Engineer: The target is CbiX, a cobalamin biosynthesis protein, and the site spans several of its loops and the helices beside them. The binder is a minibinder of 92 residues.

Target sequence: MKAVIYICHGSRLKAAKEEAVAFITSCMNRVEANIQEICFLELANPSIEEGFRTCVKRGATEIVAIPVFLLAAGHVKKDIPFELRKLNEEYPDIKIVYGNPFGVSEVLVKAVYNGSGIKDYKEEVTLLLVARGSSDPETLQDIKWISSLFQKEENIKEVEVCYLAAAEPKFDERLKEIVEQKERNIVVLPYLLFTGLLMKHVEKEVRQYESEEIKISPYLGKNVAFREMLIQKTEEILKGDQYVSTYSAS

Starting binder: RDFTVEEARAFFRRILAAAEGASEPVRRGLLDILLDFADNQNVEDIIRRAERNPDLREFFERQNVSVSDFLRAFDRLPEDEQEAVIDALARR

Predicted structure:
Amino acid sequence: MKAVIYICHGSRLKAAKEEAVAFITSCMNRVEANIQEICFLELANPSIEEGFRTCVKRGATEIVAIPVFLLAAGHVKKDIPFELRKLNEEYPDIKIVYGNPFGVSEVLVKAVYNGSGIKDYKEEVTLLLVARGSSDPETLQDIKWISSLFQKEENIKEVEVCYLAAAEPKFDERLKEIVEQKERNIVVLPYLLFTGLLMKHVEKEVRQYESEEIKISPYLGKNVAFREMLIQKTEEILKGDQYVSTYSAS
Amino acid sequence: RDFTVEEARAFFRRILAAAEGASEPVRRGLLDILLDFADNQNVEDIIRRAERNPDLREFFERQNVSVSDFLRAFDRLPEDEQEAVIDALARR
Repeated sequence: MKAVIYICHGSRLKAAKEEAVAFITSCMNRVEANIQEICFLELANPSIEEGFRTCVKRGATEIVAIPVFLLAAGHVKKDIPFELRKLNEEYPDIKIVYGNPFGVSEVLVKAVYNGSGIKDYKEEVTLLLVARGSSDPETLQDIKWISSLFQKEENIKEVEVCYLAAAEPKFDERLKEIVEQKERNIVVLPYLLFTGLLMKHVEKEVRQYESEEIKISPYLGKNVAFREMLIQKTEEILKGDQYVSTYSAS
Repeated sequence: RDFTVEEARAFFRRILAAAEGASEPVRRGLLDILLDFADNQNVEDIIRRAERNPDLREFFERQNVSVSDFLRAFDRLPEDEQEAVIDALARR
């Protein structure tokens, strides 16, 4: 019997946890699997271990682990696989399938673009792509790749990347420059899954300038197409139609 | 050190008052470490980076508080007050 565990990062912020749970629950109602659990890497319950053990207790013989993460970083590449390997050693008869994060996807970029409202602007916009940041160079390269995919979309003059944490250039500094230089037709796109202190910071930073030239696009957790992609991704992994990592003992 | 919510509130009232009179590099540095913390960056790495920053080191020394206490007090605050602290440091 196949079970699904959805692995979220976790958050210090209650509202962010609640949003993640609500988002994933709406997806769970549409995925055909008898056993589905939400769990967290850190800062929230249940843990990956607890979610996994619940699935085993309910009769799972195969557990599909879906990371609810936009890009691969240390957690997706190292911390989650470490936990899954420990569980594989403890439960050698349980097949574990580990899915990829959402990653760099033309389908996702088109969905985010369509929800941004950029098509409806009278003039071309500059898209300010705001990523959370990472110390992992691969993650930074992935954001640049996503930026190039947005550049292909209609009504975008230029895509610029900035970061909220851990990497340069910083969002706050670039936004200040935009205001000081009186740049026009700016759409700020927060490339974030859910609300949280980072997302609220973006909103407040933009609003403090009260500029008619700067608009904020919805973040990804508010995008219906993103929800549909989680559902589709989960079902494809359950059917074996997608590249995944597997952990299994014979 | 552990903070009660009221101790964390008192702590940040003092720190924000001091930050208002501080240079932009100090205020930006304080904001950056709180955003890194909110992003779940490794706390020991955050502390190490802050201690290497001479402007932040001087600020924390003048206030007679550690970076660790700064993060612990912040973590103790309710969510809406964590937002208010970040917002106050970002305004200039």

How do the two meet?

Analyst: Every structure and outcome here is a prediction, and none rests on a binding measurement. Binder helices 2 and 6 cover the target's Leu197 and Leu198. Around them, binder Arg28, Asp39 and Asp75 form salt bridges with target Glu173, Arg132 and Arg12 respectively. Each variant is compared with the incumbent, the best design so far.

Engineer: What happens with serine in place of Asp36 and alanine in place of Ser68?

Analyst: This variant is a far better predicted binder and becomes the incumbent, so both mutations carry forward. Position 36, in helix 2, only grazes target Ala165 and Ala166 either way, and position 68, in helix 5, has no lasting contact. Elsewhere, binder Asp32 and Gln41 gain hydrogen bonds to the target backbone at Ala166 and Gly133, and Asp32 settles against target Lys170. Removing a nearby negative charge may help Asp32, but neither mutation can be credited alone.

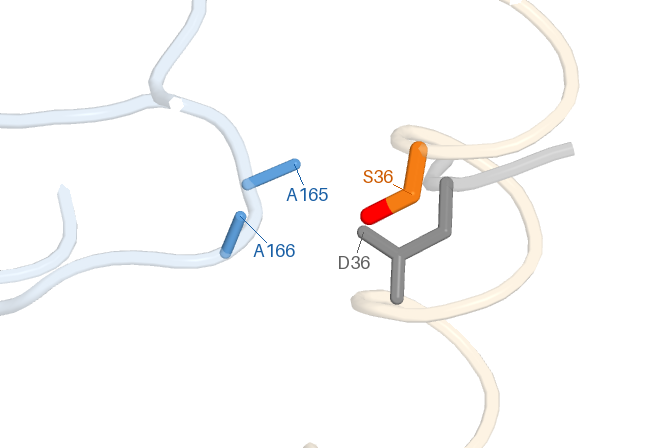
Serine in place of Asp36 near target Ala165 and Ala166, with the old side chain gray, the new one orange and target residues blue. Throughout, dashed lines are the polar contacts of just the one model drawn; the text goes by what most predictions agree on, which may be fewer bonds.

Engineer: And tyrosine in place of both Glu83 and Ala90, in helix 6?

Analyst: That gives a much poorer predicted binder. Glu83 pairs with target Lys200 and Lys204, while Ala90 just brushes target Asp172, His201 and Glu205. The variant cannot be placed reliably on the target, so lost charge pairing and added bulk are only possible explanations.

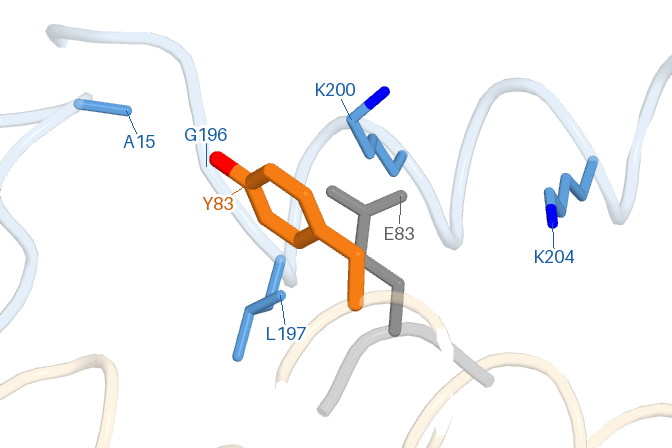
Tyrosine in place of Glu83, with target Leu197, Lys200 and Lys204.

Engineer: In helix 2, what about glutamate in place of Arg28 and valine in place of Leu35?

Analyst: It is a far poorer predicted binder. Position 28 trades its salt bridge with target Glu173 for one with Lys170, and position 35 leaves target His201 for Arg132, Ala165 and Leu198. The binder shifts, and its Asp32 loses hold of target Ala166 and Lys170. The new contacts apparently fail to replace the old.

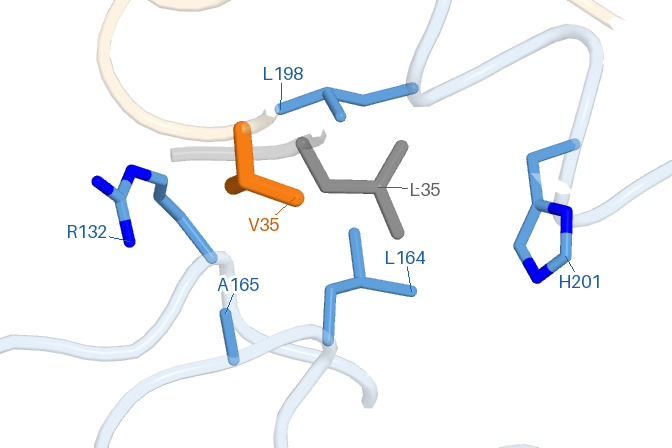
Valine in place of Leu35, with target Arg132, Ala165, Leu198 and His201.

Engineer: How does phenylalanine do in place of both Asp32 and Leu35?

Analyst: The result is a much poorer predicted binder. Phe32 lies against target Leu164, Ala165 and Lys170, and Phe35 against Leu198 and His201. However, a phenyl ring cannot reproduce aspartate's hydrogen bond to the target backbone, and binder Gln41 and Arg49 lose contacts too. Extra nonpolar contact seems a poor exchange here.

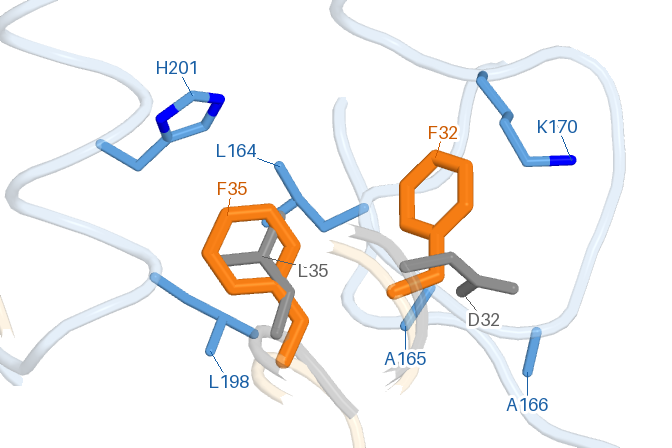
Phenylalanine in place of Asp32 and Leu35, with target Ala166, Lys170, Leu198 and His201.

Engineer: What about lysine in place of Glu24 and phenylalanine in place of Leu71?

Analyst: This is a comparable predicted binder, so the incumbent stays. Glu24, in helix 2, sits near target Glu173, and Lys24 sits near target Lys176, perhaps swapping one repulsion for another. Position 71, in helix 5, makes no consistent contact with either side chain.

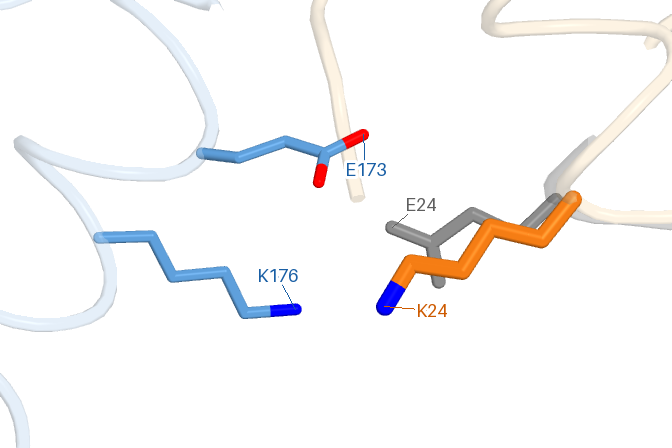
Lysine in place of Glu24, with target Glu173 and Lys176.

Engineer: And arginine in place of Glu83, with leucine in place of Ala90?

Analyst: Together they make a far poorer predicted binder. Arg83 still touches target Leu197 and Lys200, but its positive charge cannot pair with the lysines. Leu90 reaches target Asp172 and His201, while binder Leu35 and Ile86 lose that histidine. Charge reversal, crowding or both could be responsible.

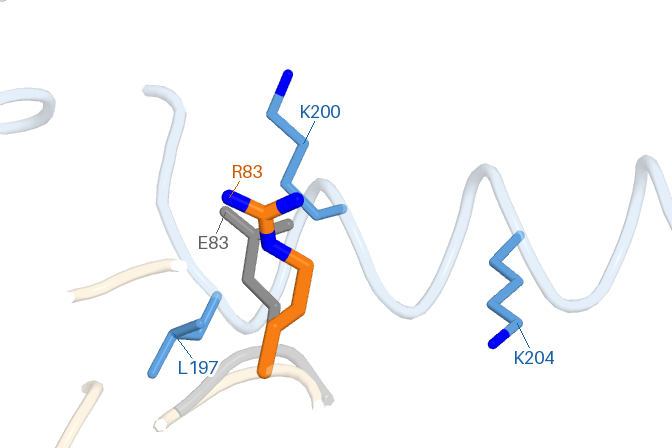
Arginine in place of Glu83, with target Leu197, Lys200 and Lys204.

Engineer: What comes of threonine in place of Asp32 and tyrosine in place of Ser36?

Analyst: A much poorer predicted binder results. Tyr36 rests on target Ala165 and Ala166, but Thr32 has no stable contact, giving up aspartate's hydrogen bond and its contact with target Lys170. Binder Gln41 and Arg49 also lose contacts. The missing aspartate may matter, or the large ring may displace its neighbours.

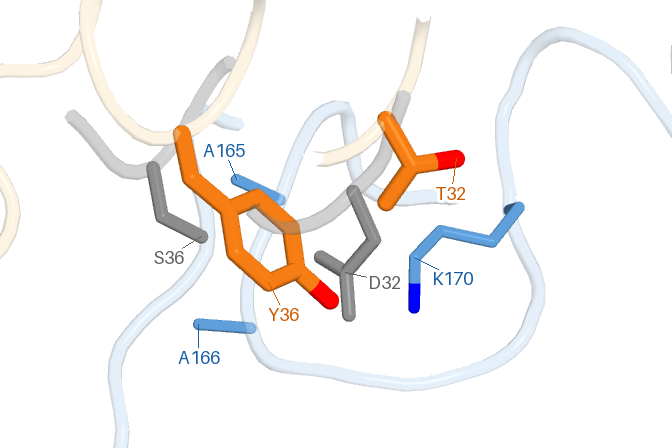
Tyrosine in place of Ser36 and threonine in place of Asp32, with target Ala165, Ala166 and Lys170.

Engineer: How about serine in place of Arg49 and glutamate in place of Ala90?

Analyst: That variant is a far poorer predicted binder. Arg49, in helix 3, leans on target Ala166, a contact the short serine loses. Glu90 touches target His201 and Glu205 but brings its charge close to the acidic Asp172 and Glu205, where repulsion plausibly adds to the cost.

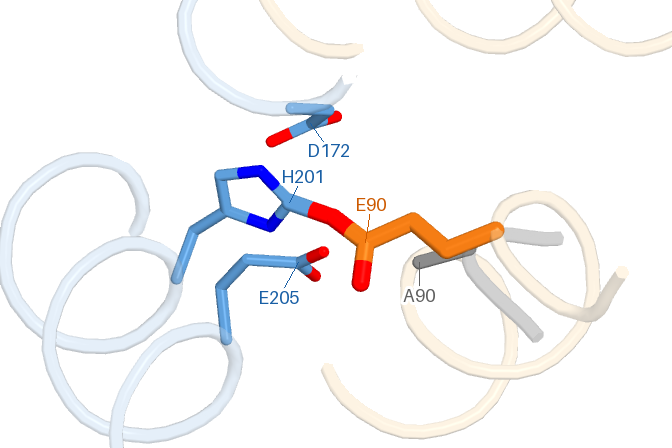
Glutamate in place of Ala90, with target Asp172, His201 and Glu205.

Engineer: And asparagine in place of Asp45, with tryptophan in place of Asp75?

Analyst: It is about as good a predicted binder as the incumbent, which stays. Position 45, in helix 3, skims target Ser135 either way. In helix 5, Trp75 gives up the salt bridge to target Arg12 but lies against Arg12 and Leu43, and its backbone hydrogen-bonds to that arginine. These exchanges may roughly cancel.

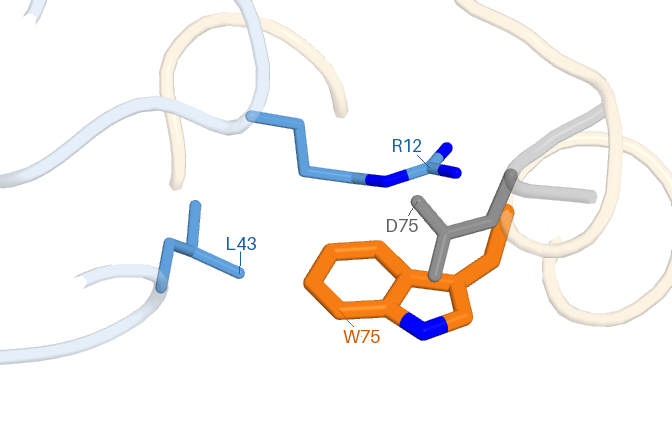
Tryptophan in place of Asp75, with target Arg12 and Leu43.

Engineer: In the loop after helix 2, what about threonine in place of Asn40 and asparagine in place of Gln41?

Analyst: This is a better predicted binder, and both mutations join the incumbent. Previously, Asn40 contacts target His9, Gly10 and Arg12, and Gln41 bonds to the target backbone at Gly133. Now both residues hydrogen-bond with target Arg12 and Glu42, and Asn41 touches target Leu43. The binder backbone also gains bonds, from Ser36 to target Arg132 and from Phe37 and Ala38 to target Arg12. Compact polar side chains may seat the loop better, outweighing losses such as binder Glu83's salt bridge to target Lys200.

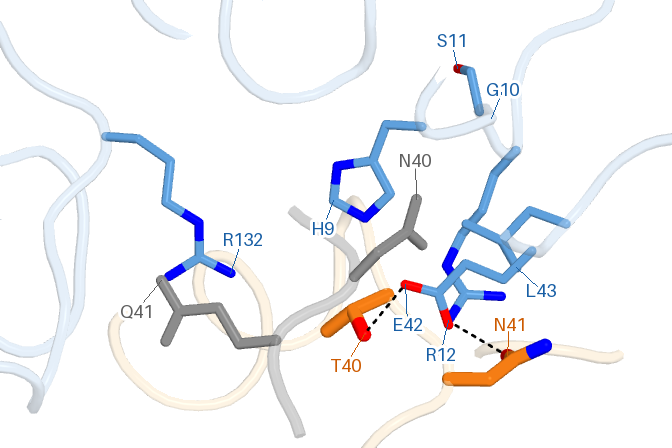
Threonine in place of Asn40 and asparagine in place of Gln41, with target His9, Arg12, Glu42 and Leu43.

Engineer: What about phenylalanine in place of Leu31 and lysine in place of Ala38, both in helix 2?

Analyst: They yield a much poorer predicted binder. Leu31 hardly reaches target Asp172, whereas Phe31 meets target Leu198. Ala38 sits on target Leu197 and Leu198, whereas Lys38 lies along Arg12, Leu13 and Leu197. Binder Asp32 loses both its hydrogen bond and its salt bridge to target Lys170, suggesting that the added bulk unsettles the helix.

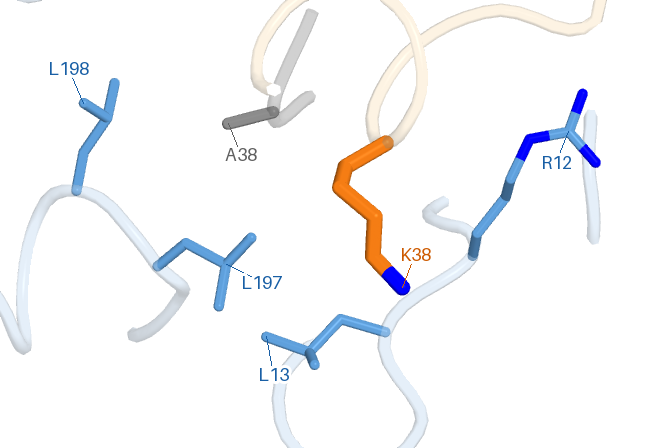
Lysine in place of Ala38, with target Arg12, Leu13, Leu197 and Leu198.

Engineer: And glutamate in place of Leu35, with histidine in place of the loop's Asp39?

Analyst: The variant is a far poorer predicted binder. Glu35 takes over Asp39's salt bridge to target Arg132 but leaves target His201, while His39 bonds to target His9 and Gly10 and leaves Leu198. The binder moves, breaking its links from Arg28 to target Glu173 and from Asp32 to target Ala166. Relocating the acid may pull helix 2 out of position.

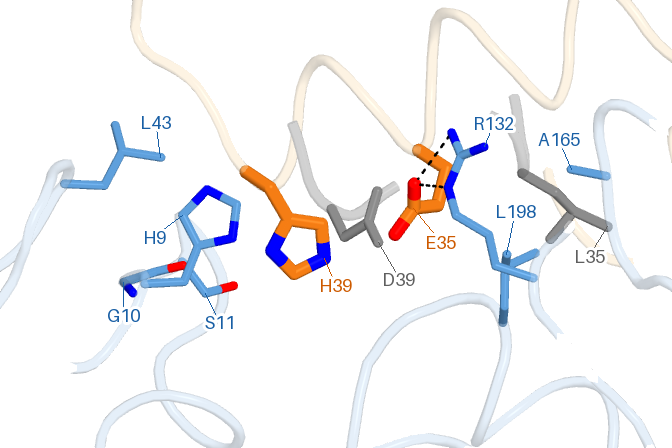
Histidine in place of Asp39 and glutamate in place of Leu35, with target His9, Gly10, Arg132 and Leu198.

Engineer: How do glycine in place of Ser36 and glutamine in place of Asp75 fare?

Analyst: They give a similar predicted binder, leaving the incumbent in place. Position 36 bonds to target Arg132 through its backbone, which glycine preserves. Gln75 loses the salt bridge and only grazes target Arg12, so that charge pair appears dispensable, as the tryptophan variant also suggests.

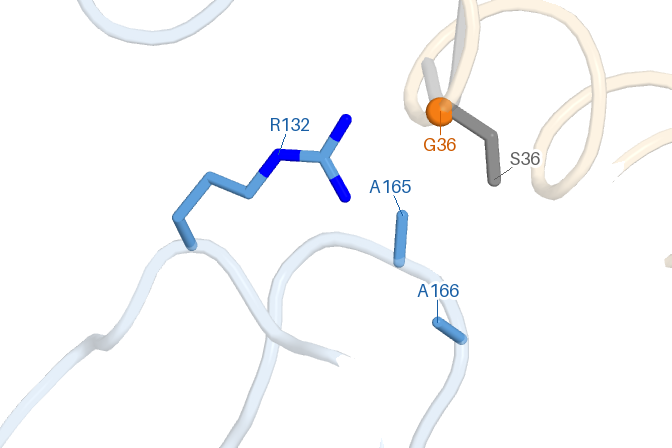
Glycine in place of Ser36, with target Arg132, Ala165 and Ala166.

Engineer: What about aspartate in place of Ala38 and lysine in place of Glu79?

Analyst: That makes a much poorer predicted binder. Asp38 hydrogen-bonds to the backbone of target Leu197 and Leu198, but holding a charge against those leucines is probably costly. In helix 6, Lys79 keeps contact with target Leu13 but loses glutamate's bond to the backbone of target Lys14. Binder Asp32 also loses its salt bridge. Either mutation could be the cause.

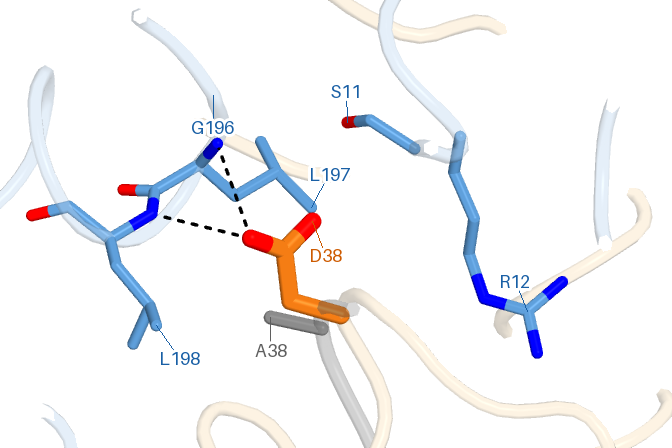
Aspartate in place of Ala38, with target Arg12, Leu197 and Leu198.

Engineer: Which design is best overall?

Analyst: The one carrying Ser36, Thr40, Asn41 and Ala68. It is a far better predicted binder than the start, with a confidently modelled interface.

Its sequence: RDFTVEEARAFFRRILAAAEGASEPVRRGLLDILLSFADTNNVEDIIRRAERNPDLREFFERQNVSVADFLRAFDRLPEDEQEAVIDALARR

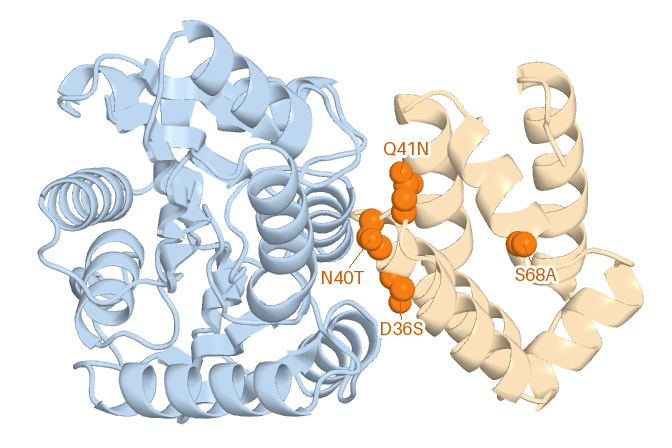
The whole final complex, with the target pale blue, the binder pale orange and side chains that differ from the start as orange spheres.

Engineer: So what does this target want from a binder?

Analyst: The predictions favor a nonpolar centre, with binder Leu35, Ala38, Phe74 and Ile86 covering target Leu197, Leu198 and His201. Around it they favor matched charges: binder Arg28, Asp32 and Asp39 facing target Glu173, Lys170 and Arg132, and binder Glu83 and Asp87 facing target Lys204. Asp32 stands out because many poorer variants lose some of its contacts. They also favor a small, uncharged residue at binder position 36 and compact polar ones at 40 and 41, beside target Arg12 and Glu42, while binder position 75 is tolerant.

They disfavor bulk or charge at binder position 38, larger residues at 90, replacing Leu35, and removing the acids at 32, 39 or 83. Because the mutations come in pairs, each preference at a single position remains an inference.